# How an antibody Fv meets a helical face of a DUF465 protein

## The target and its site

The target is a DUF465 domain-containing protein from a Gammaproteobacteria bacterium, and the sequence shown may be one domain of it.

Target sequence: MSKAKPDPIHHRIRHLVSRFPDREEIIRKLHVTNVNFEALCDRYHQVSEEIEGLHRQGGAAVEDIDALKHRRAALEEELMGMMSAGTRI

The site lies on helices. Nonpolar residues such as A39, L40, A67, L68, A74 and L75 sit among charged ones: R12, R43 and R71 are basic, while D42, E50, E63, D64 and E78 are acidic. A binder therefore meets greasy patches ringed by charges of both signs.

The binder is an antibody Fv, a heavy and a light variable domain, numbered sequentially along each chain.

Starting heavy and light chains: VH: QVQLQESGAEVMKPGASVKISCKATGYNIKSKTMEWVKQRPGHGLEWIGEIYPSSGATYYNEKFKGKATFTADTSSNTAYMQLSSLTSEDSAVYYCARLRFYFDYWGQGTTLTVSS VL: DIELTQSPATLSVTPGDSVSLSCRASQSIGSFLHWYQQKSHESPRLLIKYASQLMSGIPSRFSGSGSGTDFTLSINSVETEDFGMYFCQQMWGIALTFGGGTKLEIK

In the starting model, heavy E50 and heavy R100 form salt bridges with target R43 and target E50. Heavy Y59 covers N36, A39 and L40. On the light chain, F32 and W92 lie against H70, Y50 meets E63, D64 and A67, and I94 rests on A74, L75 and E78.

Structures and outcomes alike come from a prediction model's scoring of the interface, and no experiment has confirmed any of them.

## CDR-H1 and CDR-H2 alongside the light-chain loops

What happens when heavy Y52N, light Y50W and light L96S are made together?

The combination is predicted to be strongly damaging, so the working design stays as it is. Heavy Y52 had lain against D42, light Y50 had touched E63, D64 and A67 with a hydrogen bond to D64, and light L96 had only grazed R71. The model finds no dependable placement for the variant. One possible reason is that tryptophan is bulkier than tyrosine and lacks its hydroxyl, but the three substitutions cannot be separated.

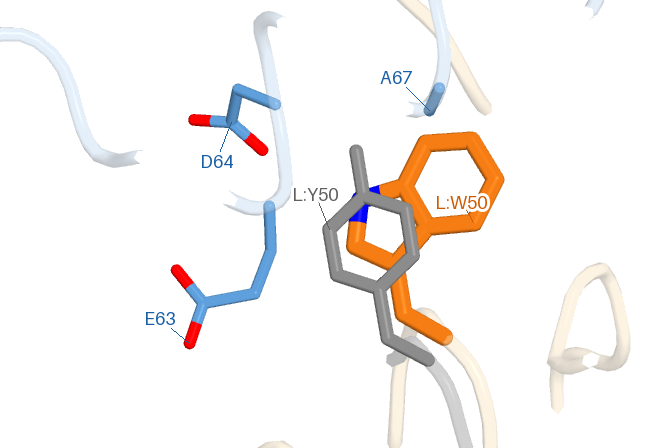
Close-up of light Y50W, laid onto the earlier design's pose, with the old side chain gray, the new one orange and target residues E63, D64 and A67 blue. Here and below, any dashes link polar atoms that lie close in one sampled model; the description keeps to bonds found in a majority of the models.

Can light position 50 be aliphatic, as in light Y50I, while heavy T33D adds a charge in CDR-H1?

This pair is predicted to be highly damaging, and neither substitution is kept. Heavy T33 had offered a backbone hydrogen bond to Q46, and light Y50 had its contacts with E63, D64 and A67. No trustworthy pose replaces them. Isoleucine cannot hydrogen-bond to D64 through its side chain, which may contribute, though heavy T33D could be equally responsible.

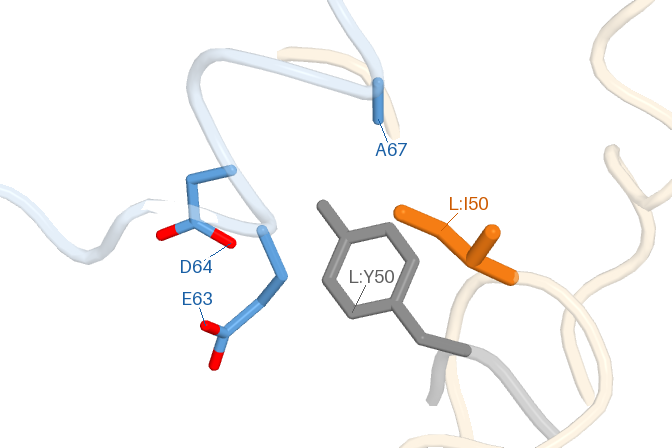
Close-up of light Y50I with target residues E63, D64 and A67.

How does the site receive two new charges, heavy Y52K and light F32E?

Badly, by a wide margin: the step is predicted to be damaging and the working design is unchanged. Heavy Y52 had sat on D42, and light F32 on A67 and H70. The variant's binding mode is left unresolved. A lysine near D42 looks reasonable on charge alone, so the likelier problem is glutamate replacing a nonpolar ring beside A67, but this remains a guess.

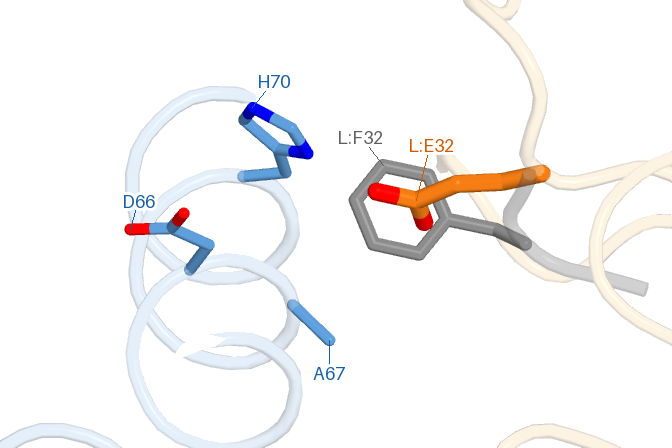
Close-up of light F32E with target residues D66, A67 and H70.

What if both side chains shrink, with heavy Y52S and light I94V?

The pair is predicted to be tolerated, scoring about level with the working design, which is not replaced. Heavy S52 gives up D42 and hydrogen-bonds to Q46, while the backbone bond from heavy T33 to Q46 disappears. Light V94 still covers A74 and L75, loses E78 and gains a backbone hydrogen bond to R71. Valine is still nonpolar, which probably explains why the greasy contact survives.

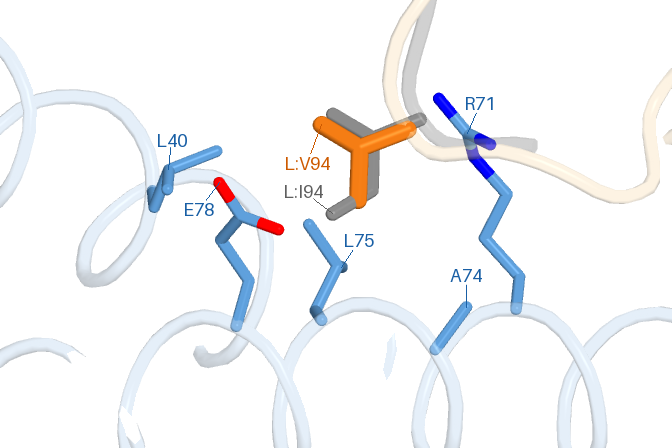
Close-up of light I94V with target residues L40, R71, A74, L75 and E78.

## Heavy Y59, heavy R100 and the charged residues around them

Can heavy Y59M and heavy R100E be accommodated together?

They are predicted to be severely damaging, and the working design carries on without them. Heavy Y59 had covered N36, A39 and L40, and heavy R100 had formed a salt bridge with target E50. The model offers no reliable pose for the pair. Heavy R100E sets one acid against another, so repulsion is a plausible cause, although the loss of the tyrosine ring may matter too.

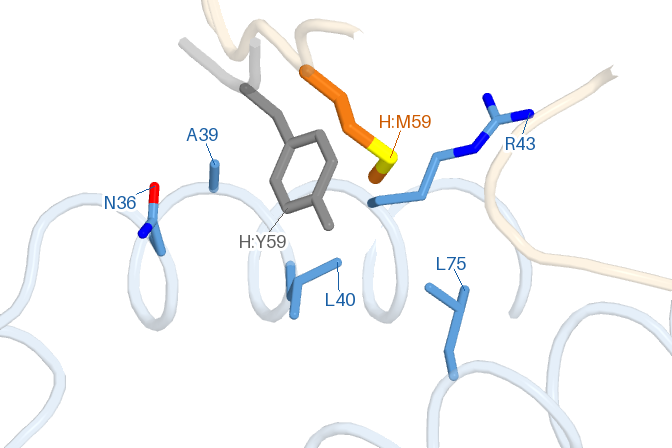
Close-up of heavy Y59M with target residues N36, A39, L40, R43 and L75.

What do heavy S55E, heavy R100H and light I94E do in combination?

The trio is predicted to be damaging, again by a large margin, and is dropped. Heavy S55 had hydrogen-bonded to R12 and D42, heavy R100 had paired with target E50, and light I94 had rested on A74, L75 and E78. None of these contacts can be traced in the variant. Light I94E puts a negative charge near E78 and against nonpolar neighbors, a likely but unproven contributor.

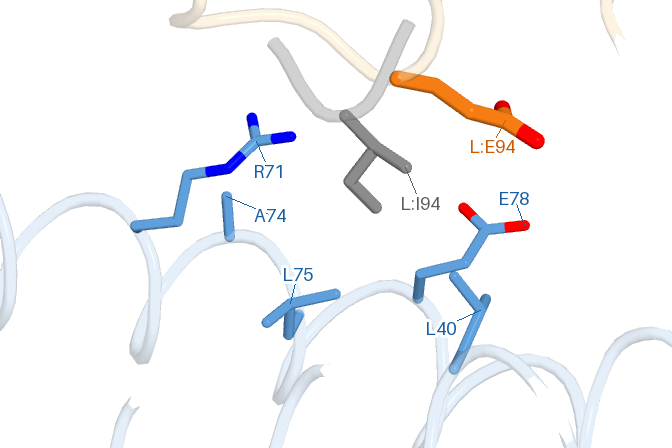
Close-up of light I94E, laid onto the earlier design's pose, with target residues L40, R71, A74, L75 and E78.

## Light W92 and light F32 around H70

Does the interface need a large side chain at light 92, or will light W92G do, here joined by heavy T58L?

The step is predicted to be very damaging, and the working design keeps both original residues. Light W92 had stacked its bulk against H70 and given it a backbone hydrogen bond, whereas heavy T58 had made only marginal contact with V35 and A39. The variant yields no credible pose. Glycine has no side chain to cover H70, which may explain much of the loss, but heavy T58L is not excluded.

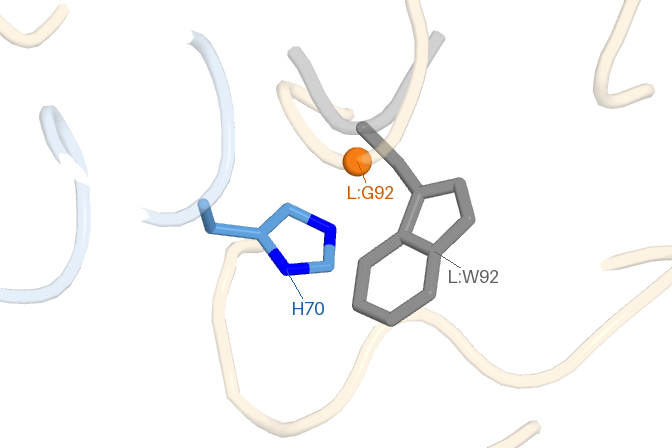
Close-up of light W92G with target residue H70.

Can leucine stand in for two aromatic residues, through heavy Y59L and light F32L?

This exchange is predicted to be markedly damaging and is not adopted. Heavy Y59 had reached N36, A39 and L40, and light F32 had reached A67 and H70. With both changed, the modelled arrangement is lost. Leucine is greasy but has no aromatic ring, so the flat contacts may suffer. Which position matters more is unknown.

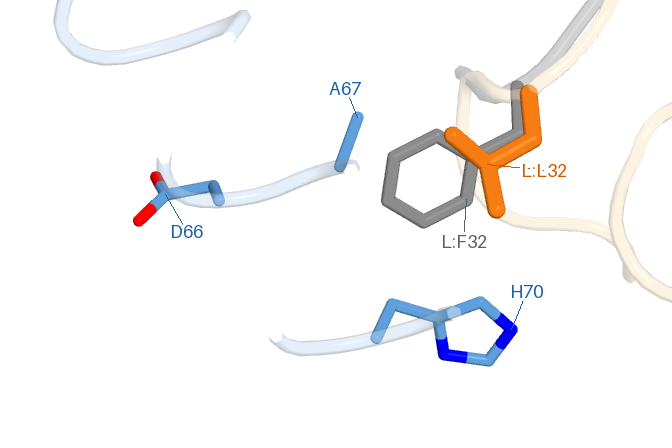
Close-up of light F32L, laid onto the earlier design's pose, with target residues D66, A67 and H70.

What follows from heavy E50Y, light F32L and light M91D?

A strongly damaging result is predicted, and the working design stands. Heavy E50 had held R43 in a salt bridge, light F32 had touched A67 and H70, and light M91 had lightly brushed H70 and R71. The model cannot place the variant securely. Heavy E50Y removes the negative charge facing R43, a reasonable suspect among three.

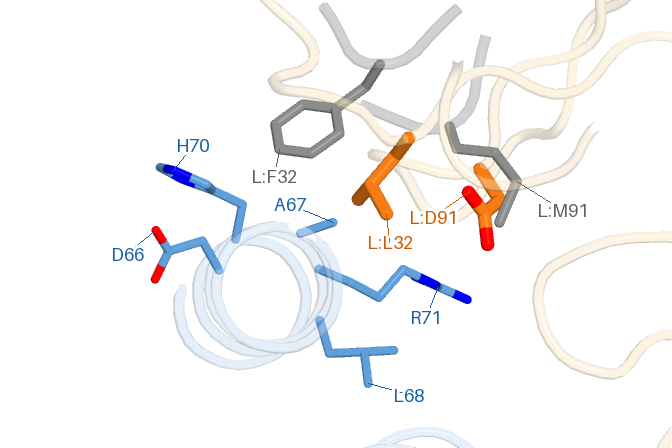
Close-up of light F32L and light M91D with target residues D66, A67, L68, H70 and R71.

And if light F32L is paired with heavy S55D instead?

The pair is predicted to be damaging, though less drastically, and is set aside. Here the pose can be read. Light L32 still touches A67 and H70, while heavy D55 swaps its hydrogen bonds with R12 and D42 for one with Q46. Heavy Y52 loses D42, while heavy A57 shifts from E38 to D42. An added acid close to D42 may be unwelcome, but light F32L could also share the blame.

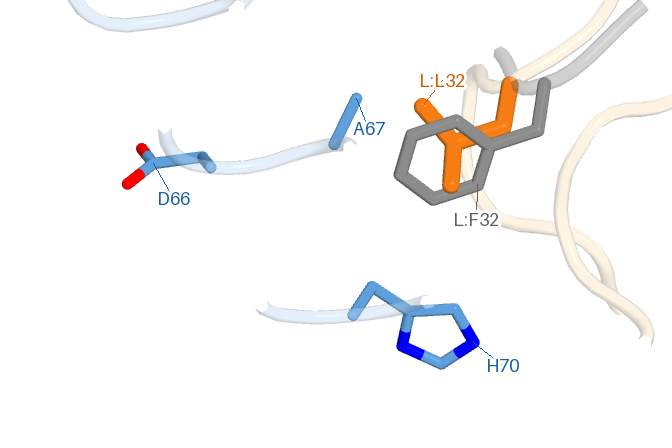
Close-up of light F32L with target residues D66, A67 and H70.

## The light-chain surface from E63 to E78

What do three conservative changes do together: light F32Y, light Q53T and light I94L?

They are predicted to be advantageous, and all three enter the working design. The contacts hardly explain why. Light Y32 still meets A67 and H70, light T53 still hydrogen-bonds to E63, and light L94 still covers A74, L75 and E78. Some contacts even vanish, including the backbone hydrogen bonds from heavy T33 to Q46 and from light G93 to R71.

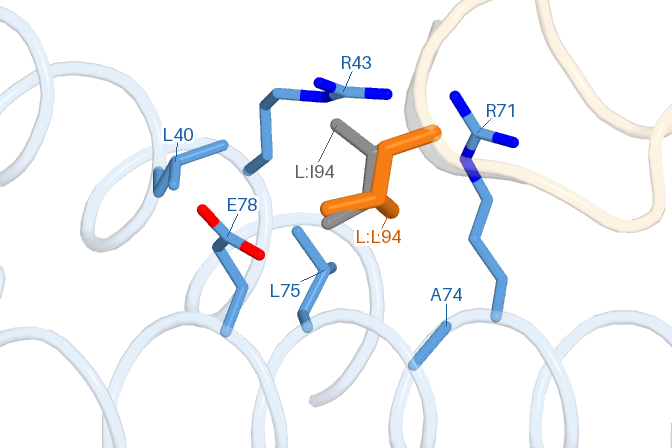
Close-up of light I94L with target residues L40, R43, R71, A74, L75 and E78.

Does that gain depend on positions 32 and 94, if light Y32F and light L94I restore the earlier residues?

The reversal is predicted to be tolerated, with little difference in either direction, so the working design keeps Y32 and L94. Light F32 holds A67 and H70, and light I94 holds A74, L75 and E78 while adding backbone hydrogen bonds to R43 and R71. This variant differs from the starting design only by T53, which hints that light Q53T supplies much of the earlier gain.

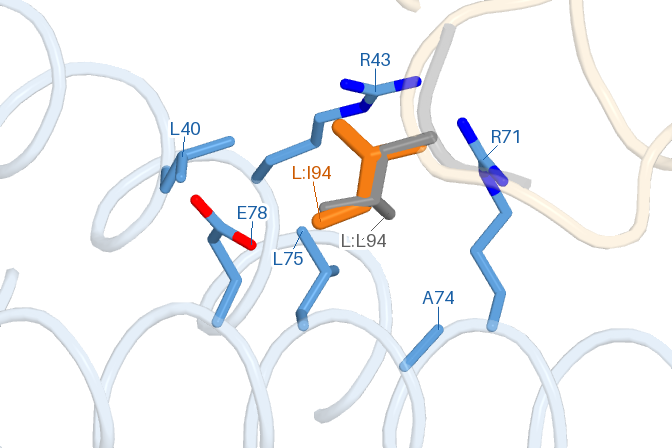
Close-up of light L94I with target residues L40, R43, R71, A74, L75 and E78.

What changes when heavy L99T joins the same two substitutions, light Y32F and light L94I?

Now the result is predicted to be damaging, and the working design is retained. Since the light-chain pair alone is neutral, heavy L99T is the probable cause. Heavy L99 had only slight contact with Q46 and R71, and T99 has no lasting contact at all. Threonine is smaller and more polar, which may suit this spot less well. Nearby, heavy E50 no longer lies against R43, and heavy S55 trades D42 for Q46.

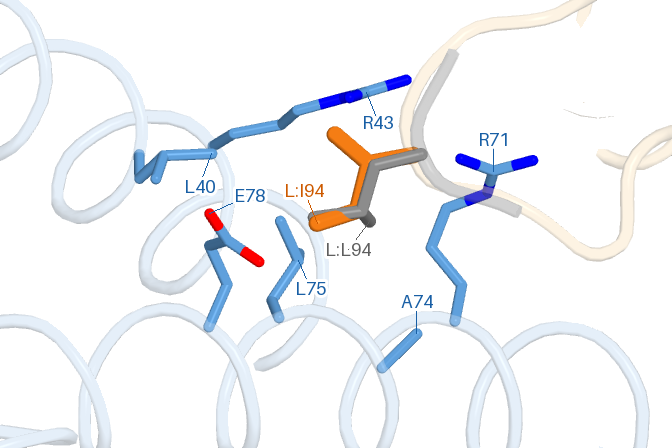
Close-up of light L94I, in the variant with heavy L99T, with target residues L40, R43, R71, A74, L75 and E78.

How do heavy R100F, light L94E and light L96M fare as a set?

The set is predicted to be profoundly damaging, and none of it is carried forward. Heavy R100 had bridged to target E50, light L94 had covered A74, L75 and E78, and light L96 had just reached R71. The model proposes no pose worth reading. Heavy R100F cannot form the salt bridge, and light L94E brings an acid toward E78. Either could contribute.

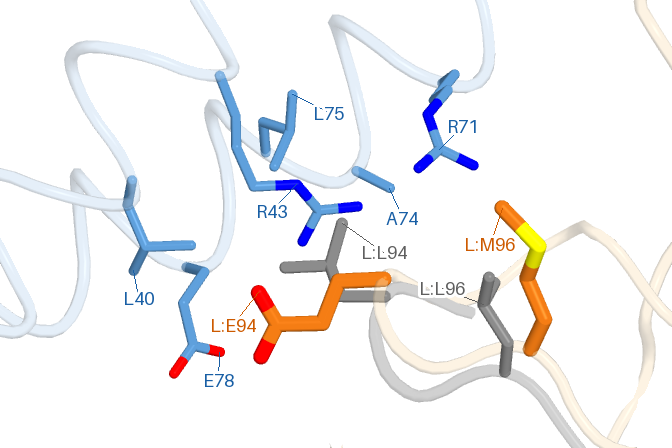
Close-up of light L94E and light L96M with target residues L40, R43, R71, A74, L75 and E78.

## The end of CDR-L3, near R43 and E78

Can the tip of this loop do more, with light A95R and light L96Y?

The pair is predicted to be advantageous, and both substitutions join the working design. Light A95 had no lasting contact with the target, whereas R95 forms a salt bridge with E78. Light L96 had only skimmed R71, whereas Y96 hydrogen-bonds to R43. Heavy T33 and heavy F101 also gain hydrogen bonds, to Q46 and R71. Opposite charges at R95 and E78 offer a simple partial reason, though the two changes are not separated.

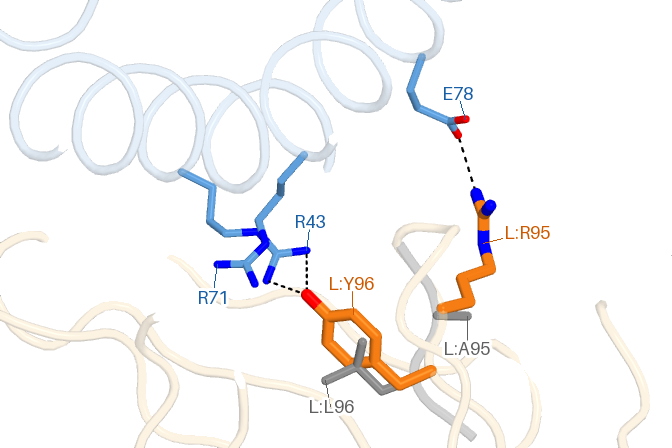
Close-up of light L96Y and light A95R with target residues R43, R71 and E78.

What if three residues around R43 and D42 change at once, by heavy E50L, heavy Y52K and light Y96L?

The outcome is predicted to be heavily damaging, and the working design is untouched. Heavy E50 had bridged to R43, light Y96 had hydrogen-bonded to R43, and heavy Y52 had rested on D42 and Q46. The variant has no settled pose. Two of the leucines remove polar partners from a charged arginine, a plausible cause that this combination cannot prove.

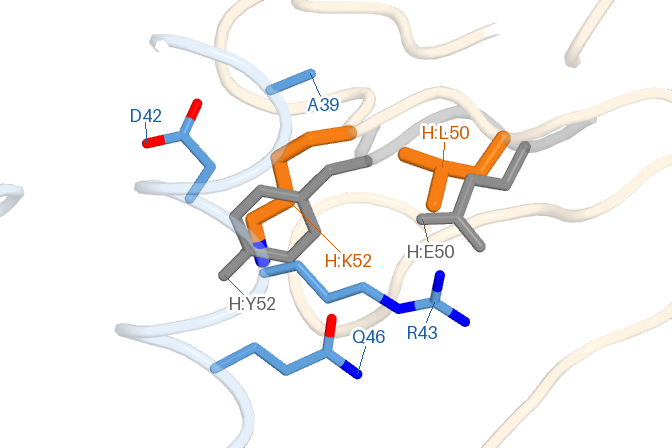
Close-up of heavy Y52K and heavy E50L with target residues A39, D42, R43 and Q46.

## Light W92 and its surroundings

Will another aromatic residue serve at light 92, through light W92Y with light M55V?

The pair is predicted to be tolerated, roughly matching the working design, which does not change. Light Y92 keeps both the contact with H70 and the backbone hydrogen bond to it. Light 55 has no lasting target contact before or after. Tyrosine is also aromatic, which probably lets it fill the same role.

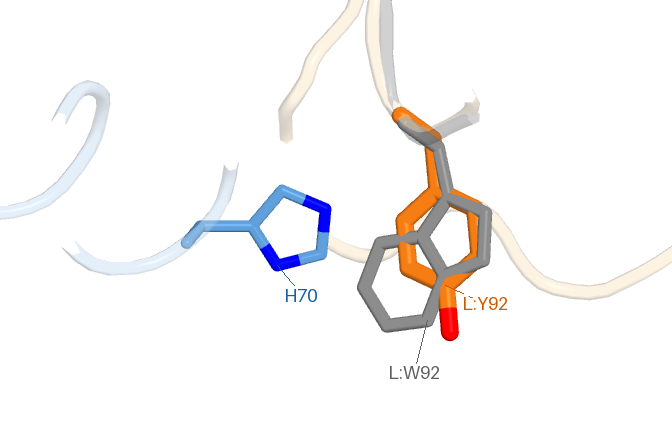
Close-up of light W92Y with target residue H70.

Does adding light S31N to light M55V and light W92Y alter the picture?

It makes no clear difference: the trio is predicted to be tolerated, and the working design remains in place. Light Y92 again keeps H70, while positions 31 and 55 stay without lasting target contacts. That lack of contact fits the flat result.

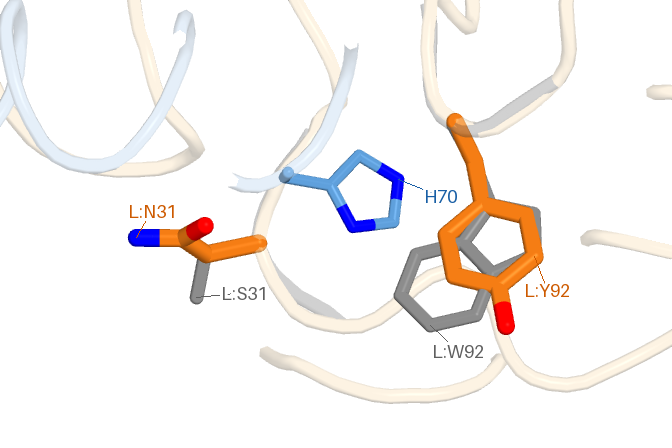
Close-up of light W92Y and light S31N with target residue H70.

## The complete interface

The best design overall is the working design that carries light F32Y, Q53T, I94L, A95R and L96Y. It is predicted to be far better than the start, and its heavy chain is unchanged.

Final heavy and light chains: VH: QVQLQESGAEVMKPGASVKISCKATGYNIKSKTMEWVKQRPGHGLEWIGEIYPSSGATYYNEKFKGKATFTADTSSNTAYMQLSSLTSEDSAVYYCARLRFYFDYWGQGTTLTVSS VL: DIELTQSPATLSVTPGDSVSLSCRASQSIGSYLHWYQQKSHESPRLLIKYASTLMSGIPSRFSGSGSGTDFTLSINSVETEDFGMYFCQQMWGLRYTFGGGTKLEIK

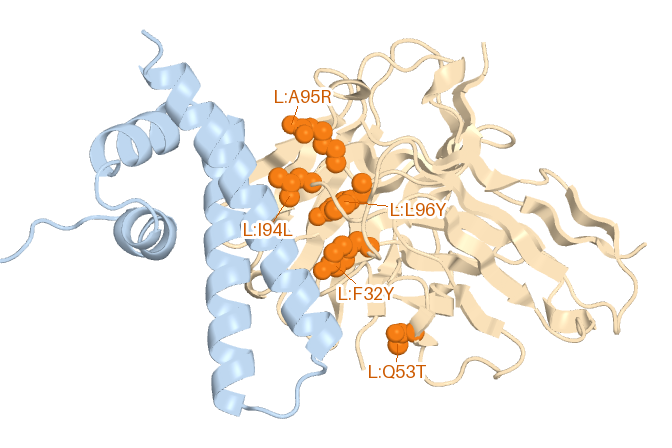
The whole final complex, with the target pale blue, the binder pale orange and the side chains that differ from the start shown as orange spheres.

What does this target want from a binder? The predictions favor matched charges around a nonpolar, partly aromatic core. Heavy E50 faces R43, and heavy R100 faces target E50. Every replacement tried at either position belongs to a strongly damaging combination, so keeping both is the cautious choice, even though neither was tested alone. Light R95 opposite E78 extends the same principle.

Aromatic residues suit light 32 and light 92. Phenylalanine and tyrosine are nearly interchangeable at 32, as are tryptophan and tyrosine at 92, while leucine or glutamate at 32 and glycine at 92 appear only in losing combinations. Tyrosine also looks worth keeping at heavy 59 and light 50, with the same caution about combined changes.

Light 94 favors a nonpolar side chain: isoleucine, leucine and valine all fit, whereas glutamate appears in two severe losses. Heavy 99 seems to prefer leucine to threonine. Light T53 and light Y96 belong to the gains, with the evidence for T53 somewhat more direct.

Heavy 52 is less strict than it looks, since serine is tolerated there in one pairing, but lysine accompanies two large losses. Heavy 55 is best left small and uncharged, because both acids tried there come with losses. Above all, the predictions advise against placing acids near D42 or E78, or removing the partners of R43 and target E50.